# Side-chain swaps in a minibinder for a plant UBC domain protein

The starting design was a helical minibinder of 93 residues, modelled with its first and fourth helices lying against a UBC core domain-containing protein from flowering plants (Mesangiospermae). Every structure and every effect on binding described here was a computed prediction, and none was measured.

Target sequence: MSTAARKRLMRDFKRLQQDPPAGISGAPEDNYIMLWNAVIFGPDDTAWDGGTFKMTLQFTEDYPNKAPSVRFVSRMFHPNIYADGNICLDILQNQWSPIYDVAAILTSIQVQLSPTFSC

Starting binder sequence: DDDEDDRELFILNIYKLLFNLVENNQKSQADKIVKRAIKLVKEYAKEKGKSKDFVRKAKKELKRFKREYKKGDKEREDFKLLQKAMKKLMKLR

The predicted pose of the binder on its target:
Amino acid sequence: MSTAARKRLMRDFKRLQQDPPAGISGAPEDNYIMLWNAVIFGPDDTAWDGGTFKMTLQFTEDYPNKAPSVRFVSRMFHPNIYADGNICLDILQNQWSPIYDVAAILTSIQVQLSPTFSC
Amino acid sequence: DDDEDDRELFILNIYKLLFNLVENNQKSQADKIVKRAIKLVKEYAKEKGKSKDFVRKAKKELKRFKREYKKGDKEREDFKLLQKAMKKLMKLR
Repeated sequence: MSTAARKRLMRDFKRLQQDPPAGISGAPEDNYIMLWNAVIFGPDDTAWDGGTFKMTLQFTEDYPNKAPSVRFVSRMFHPNIYADGNICLDILQNQWSPIYDVAAILTSIQVQLSPTFSC
Repeated sequence: DDDEDDRELFILNIYKLLFNLVENNQKSQADKIVKRAIKLVKEYAKEKGKSKDFVRKAKKELKRFKREYKKGDKEREDFKLLQKAMKKLMKLR
């Protein structure tokens, strides 16, 4: 049986595979579509080329009405990543909208990991 | 539709195997993991009555991915290989 959140996540997965943003890959972990592993590289032709960030996205059955929780699994120091691995990104908190899909979430994180962006 | 849901699950299961392989940079596991992916293709094809041509084309794409992945030396390019392979698999009927 598939819930509305799981059906939306499957649609998000298809979109991510059909038209992947540069430097972004992600997949659900094992048999749980509600937990994803993602990898983000700096976009081609940017000064950030060469950085690699690995993270998890934890969704709930309220997705897409509620944003996922994002946690970095790589050891890193970055001005926009808190000491506990959480990221400072307003669309995951008070600026969330159900129109954002997984590709948009990951693209927003990629931008925030840019050396030129700061909270 | 149950048939579209089953196809989406099939595609997802293939992608999860290959993504895990690439994410963990396990070049030595490529033969084993791609064999498992091919097994999933055959099981899906049997369950849904897909043609031998469907199986042949899917195996061709997975074997191409394996060859190119084993030769690669940059993680970013390895993920691009994965995305290319999945796009082709998603186009098969």

Binder helix 1 ran from the target helix bearing M10, F13 and K14 across the strand residues S25 to A27. Binder helix 4 covered target V39 and F41, reaching the D44 loop at one end and Q17 and Q18 at the other. Each mutant was made from the best design so far and compared with it.

## R76F and F79Y

Both swaps lay in helix 4. Binder R76 had rested on target F41, hydrogen bonded to the G42 backbone and formed salt bridges with D44 and D49, while binder F79 had covered target S25, V39 and F41. The model suggested that the pair hindered recognition of the target.

No reliable pose emerged. Losing the arginine's charge or adding a hydroxyl to a packed ring could have been responsible, but this mutant could not separate the two.

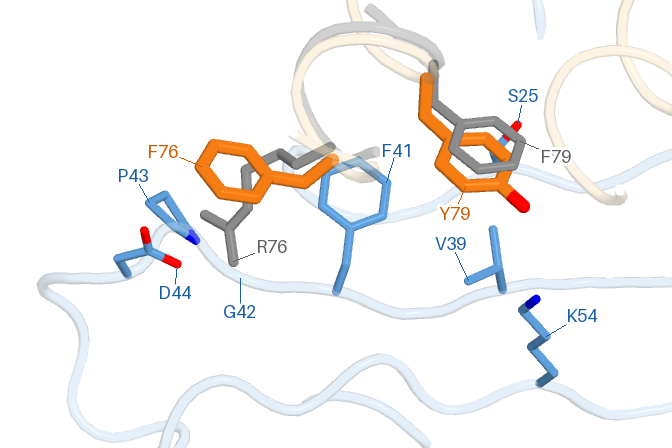
R76F and F79Y near target S25, V39, F41, G42 and D44, with old side chains in gray, new ones in orange and target residues in blue. The close-ups each come from a single predicted structure, whose polar contacts are dashed; only those that persist from model to model count as bonds in the text.

## R76Q

This swap replaced the binder arginine that touched target F41, G42, D44 and D49 with neutral glutamine. Versus the best design so far, the mutant was predicted to bind about equally well, and it was not kept.

Q76 still leaned on F41 but made none of the polar contacts. The salt bridges therefore seemed dispensable, perhaps because exposed charges interact almost as well with water as with each other.

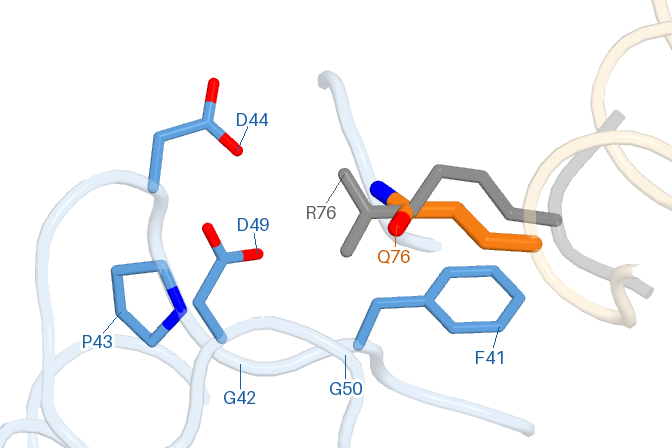
R76Q beside target F41, G42, D44 and D49.

## F79V

Binder F79, whose ring lay over target S25, V39 and F41, became valine. The swap was computed to make binding weaker.

The model could not place this mutant with confidence. Valine is hydrophobic but short, and it probably could not cover the surface that the ring had spanned.

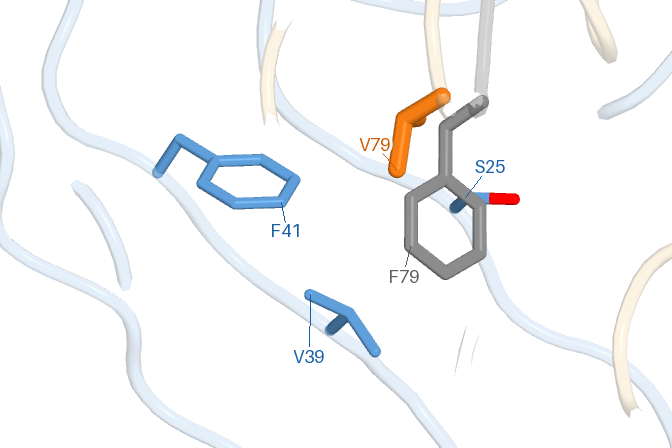
F79V facing target S25, V39 and F41.

## Q83L

Binder Q83, in helix 4, had touched target P20 and hydrogen bonded to S25 and the I24 backbone. With leucine engineered in its place, the target was expected to find the binder a looser partner.

Again there was no trustworthy pose. Leucine is close to glutamine in size but its side chain cannot hydrogen bond, so it may have left polar target groups covered and unpaired.

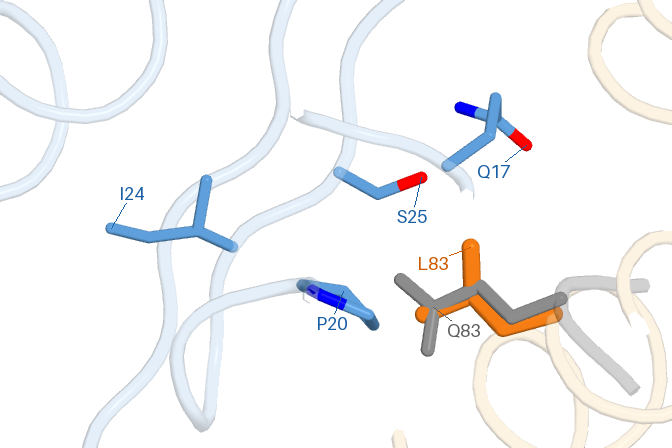
Q83L near target P20, I24 and S25.

## Y15K

Binder Y15, in the middle of helix 1, had packed against target F13, Q17 and A27 and hydrogen bonded to the G26 backbone. The lysine mutant was classed as strongly affinity-enhancing in the prediction and became the best design so far.

K15 preserved those contacts and added a hydrogen bond to Q17. Nearby, binder L12 reached target I33 and binder F19 reached A38, although binder Q83 lost its bond to S25. Lysine likely suited this mixed site because its hydrocarbon stem could pack while its flexible amino tip found oxygen atoms.

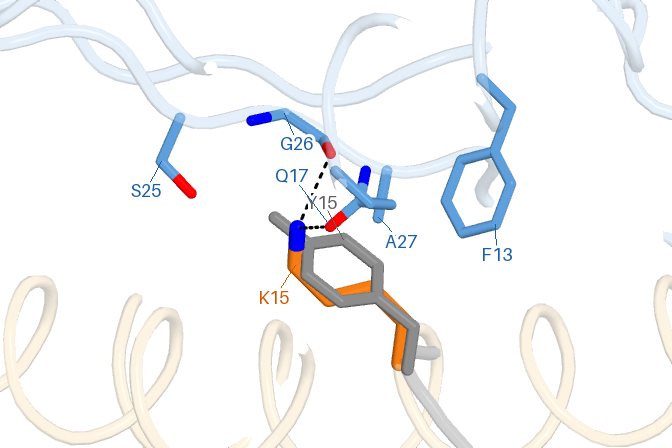
Y15K among target F13, Q17, G26 and A27.

## K15N and F79M

Binder K15 had engaged target F13, Q17, G26 and A27, and binder F79 had covered S25, V39 and F41. The variant with asparagine and methionine at these positions behaved as a compromised binder in the model.

N15 touched only F13 and made no hydrogen bonds to the target, whereas M79 retained the ring's partners. This pointed to asparagine being too short, although a cost from methionine could not be excluded.

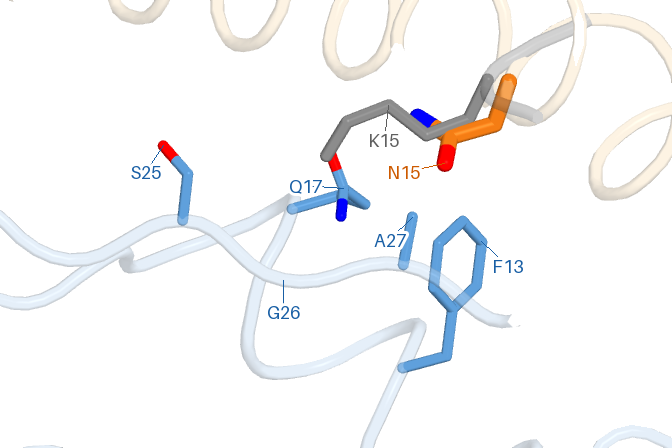
K15N with target F13, Q17, G26 and A27.

## F19Y

Binder F19, in helix 1, had lain across target S25, G26, A27, N37 and A38. Adding a hydroxyl to its ring was predicted to hinder recognition of the target.

Y19 gave up A38 but touched V39 and hydrogen bonded to its backbone. The contacts did not clearly explain the decline. Possibly the new bond failed to repay the cost of stripping water from the hydroxyl.

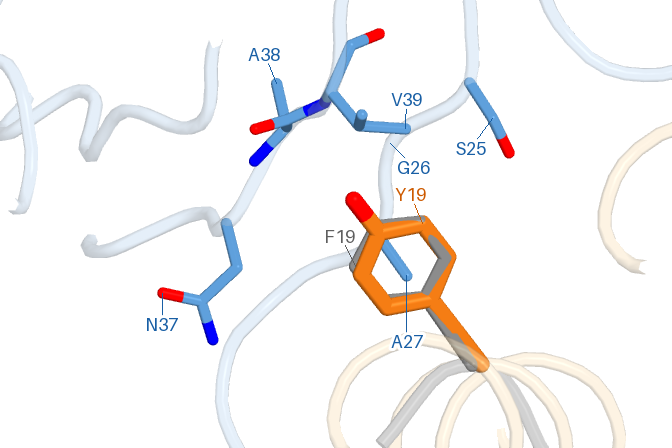
F19Y over target S25 to A27 and N37 to V39.

## E8I and N13E

In helix 1, binder E8 had touched target M10 and formed a salt bridge with K14, while binder N13 had no lasting target contact. Versus the best design so far, the double mutant was computed to bind better, and both swaps were carried forward.

I8 packed against M10, F13 and K14, and E13 stayed off the target. Binder L9 also met M10, and binder K15 gained a hydrogen bond to S25. A better hydrophobic fit at position 8 was a plausible reason, but neither swap was tested alone.

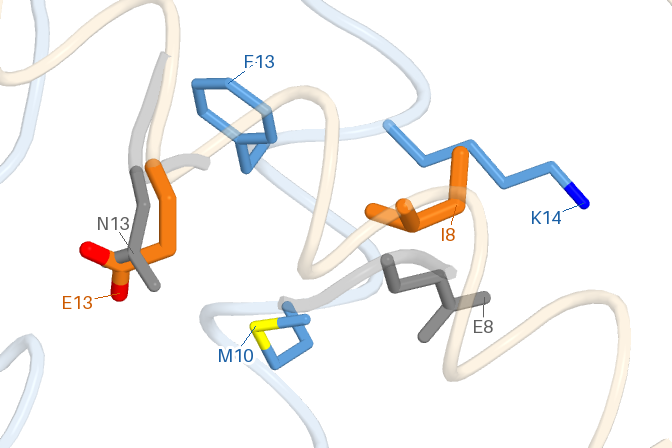
E8I and N13E, with target M10, F13 and K14.

## K15Y and K16Q

This mutant restored tyrosine at binder position 15, where lysine had packed on target F13, Q17 and A27 and bonded to Q17, S25 and G26. It also replaced binder K16, then hydrogen bonded to target N31. Together the swaps made predicted binding weaker.

Y15 kept the G26 backbone bond but lacked those to Q17 and S25, while Q16 bonded to the backbone of P28 and D30. Binder L12 lost I33, and binder F19 lost A27 and A38. This agreed with the earlier preference for lysine at position 15, though the share due to K16Q was unknown.

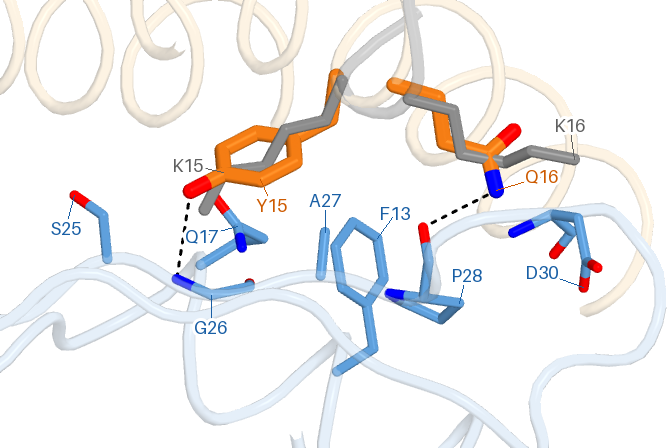
K15Y and K16Q along target F13, Q17, S25 to P28 and D30.

## F19K

Binder F19 by then covered target S25 to A27 and N37 to V39. With lysine there, the binder was modelled as a looser partner for the target.

K19 touched only N37, and binder E23 lost its backbone hydrogen bond with target K54. A slender, charged side chain apparently could not replace a flat ring on this surface, however well it had served one helical turn away.

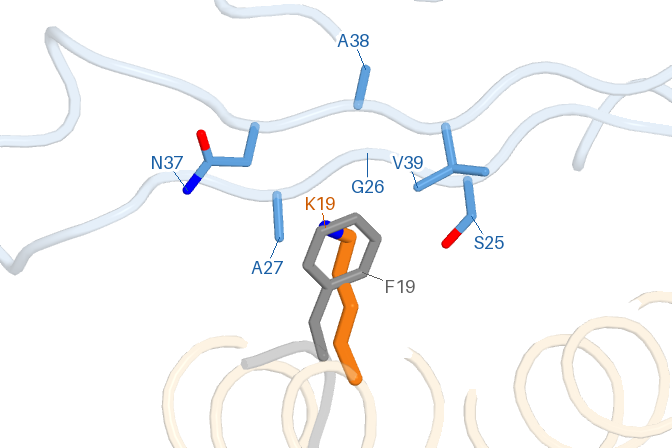
F19K opposite target S25 to A27 and N37 to V39.

## I8V

Binder I8, in contact with target M10, F13 and K14, was shortened by one carbon. The prediction classed this mutant as roughly affinity-neutral, and isoleucine stayed.

V8 held on to M10 and K14 but no longer reached F13. That contact thus appeared to matter little, provided a branched hydrophobic group remained.

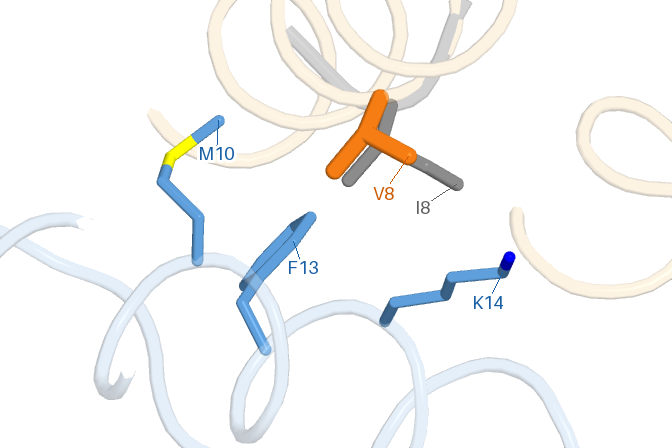
I8V beside target M10, F13 and K14.

## F19I and M90R

Binder F19 had spanned the target strands at S25 to A27 and N37 to V39, and binder M90, late in helix 4, had rested on target Q17 and Q18. The double variant behaved as a severely compromised binder in the model.

No dependable pose was found. Losing the ring fitted the other results at position 19, but arginine might also have been repelled by nearby target K14, so the blame could not be assigned.

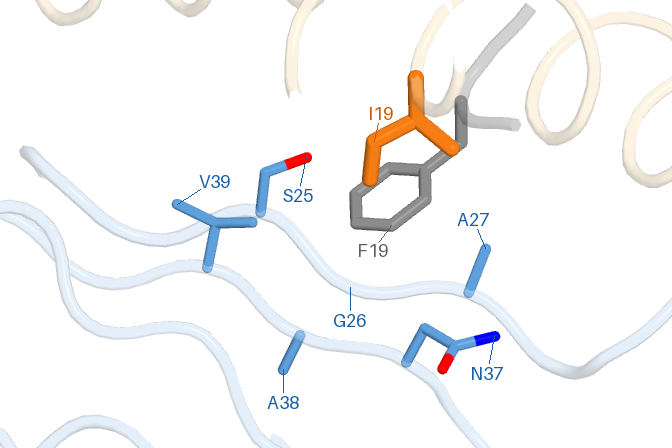
F19I against target S25 to A27 and N37 to V39.

## I8A

This swap cut binder I8, which touched target M10, F13 and K14, down to a methyl group. The model suggested that it hindered recognition of the target.

A8 touched M10 and K14, just as valine had, so the list of partners did not explain the difference. Alanine presumably buried less of their surface.

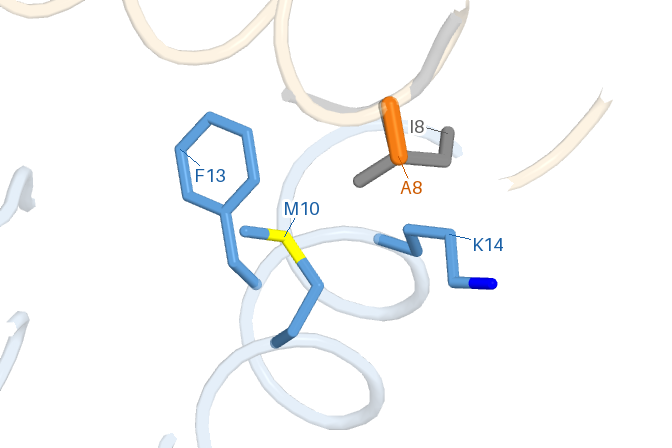
I8A beside target M10, F13 and K14.

## L12I

Binder L12, in helix 1, had sat among the hydrophobic target residues M10, F13, P28 and I33. Versus the best design so far, its isoleucine isomer was predicted to bind better, and this swap was carried forward.

I12 kept F13, P28 and I33 but left M10. Binder D5 now touched M10 and formed salt bridges with target K7 and R11, while binder I8 lost F13 and binder M90 lost Q18. Moving the side chain's branch point may have let the start of helix 1 settle more favorably against the target.

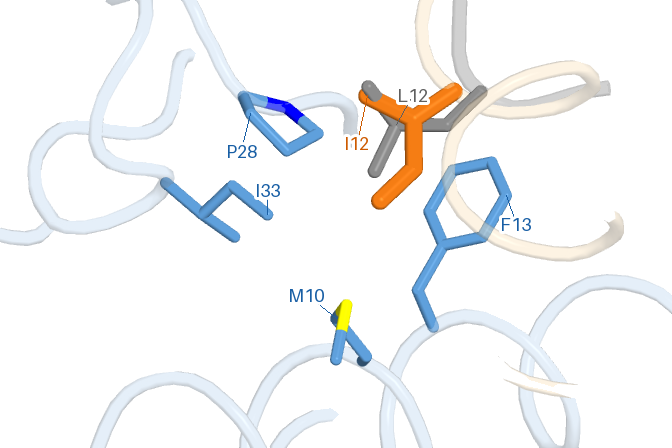
L12I among target M10, F13, P28 and I33.

## K87S

Binder K87, in helix 4, had only grazed target Q17, Q18 and P20. Serine left computed binding essentially no different and was not adopted.

S87 hydrogen bonded to the Q17 backbone. Binder Q83 gained a bond to Q17 and binder K80 met F41, while binder F79 and Q83 stopped packing on S25. These small shifts at the rim may simply have cancelled out.

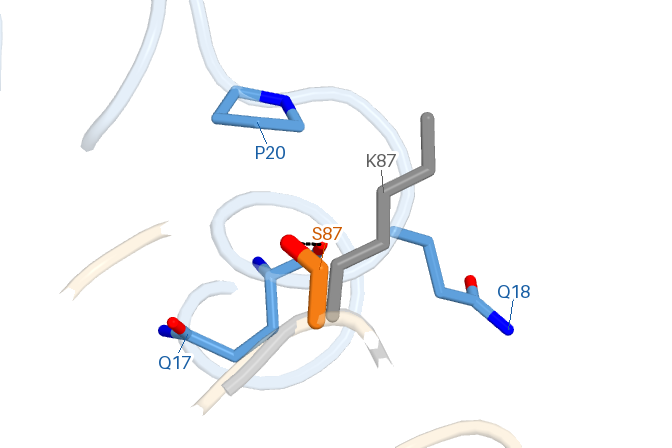
K87S near target Q17, Q18 and P20.

## I8V on the L12I background

With I12 in place, binder I8 touched target M10, R11 and K14. When valine was introduced in this setting, the target was expected to find the binder a largely unchanged partner, and isoleucine again stayed.

V8 kept M10 and K14, but neither it nor binder D5 retained its interaction with R11. Those R11 contacts therefore seemed to contribute little.

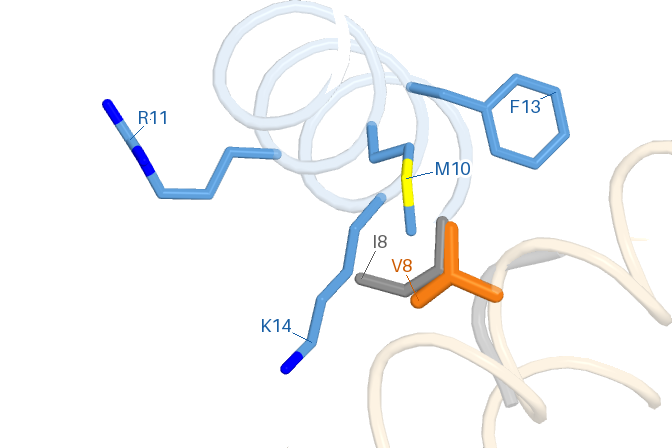
I8V with target M10, R11, F13 and K14.

## E75R and Q83Y

In helix 4, binder E75 had formed a salt bridge with target K54, and binder Q83 had packed against and hydrogen bonded to target S25. The double mutant was classed as affinity-reducing in the prediction.

R75 put a positive charge close to K54. Y83 touched P20 instead of S25, and binder K15 also lost its bond to S25. Charge repulsion and disrupted hydrogen bonding were both plausible causes, and neither was isolated.

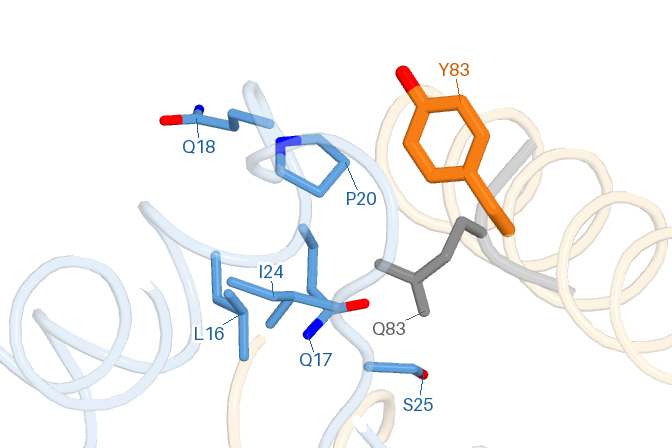
Q83Y near target Q17, P20, I24 and S25.

## I8Q

Binder I8, lying against target M10, R11 and K14, became polar glutamine. The variant behaved as a poorer binder in the model.

Q8 touched only K14. Binder D5 lost its salt bridge with R11, binder I12 lost I33 and binder F79 lost S25. Together with the valine and alanine mutants, this suggested that position 8 needed both hydrophobic character and some bulk.

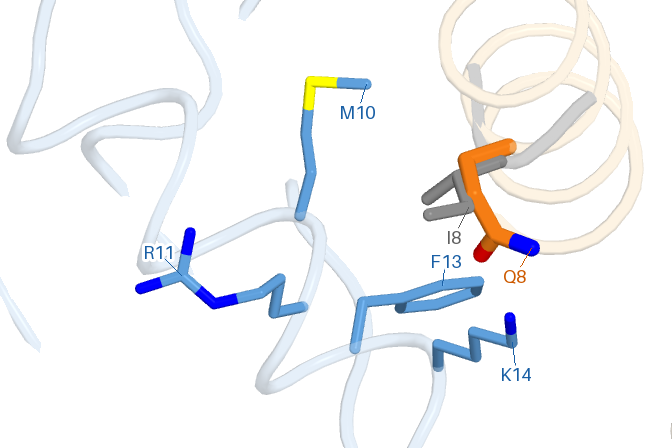
I8Q with target M10, R11, F13 and K14.

## The resulting design

The best design overall carried E8I, L12I, N13E and Y15K, all in helix 1. It was predicted to bind far better than the starting design, and its interface was modelled with confidence.

Final binder sequence: DDDEDDRILFIIEIKKLLFNLVENNQKSQADKIVKRAIKLVKEYAKEKGKSKDFVRKAKKELKRFKREYKKGDKEREDFKLLQKAMKKLMKLR

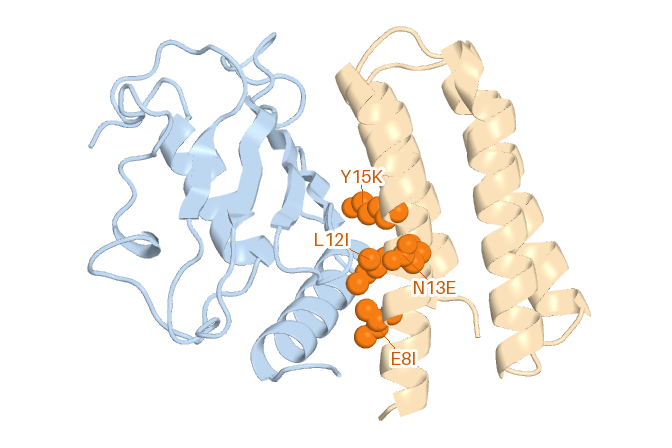
The final complex, with the target in pale blue, the binder in pale orange and the side chains that differ from the start as orange spheres.

## What this target wanted from a binder

On binder helix 1, the predictions favored a branched hydrophobic residue at position 8, isoleucine or valine, against target M10 and K14, and isoleucine over leucine at position 12, against F13, P28 and I33. Lysine at position 15 gave a large predicted gain, packing on target F13 and A27 while bonding to Q17, S25 and G26. Position 19 did best with phenylalanine across the target strands.

On binder helix 4, they favored keeping phenylalanine at position 79, over target V39 and F41, and glutamine at position 83, beside S25. Keeping binder E75 opposite target K54 also looked prudent, though it was changed only in a pair. Binder positions 76 and 87 tolerated neutral polar replacements.

The single swaps that the predictions disfavored were alanine or glutamine at binder position 8, tyrosine or lysine at 19, valine at 79 and leucine at 83. Throughout, a side chain's fit to its local surface appeared to be a better guide than the gain or loss of an individual salt bridge or hydrogen bond.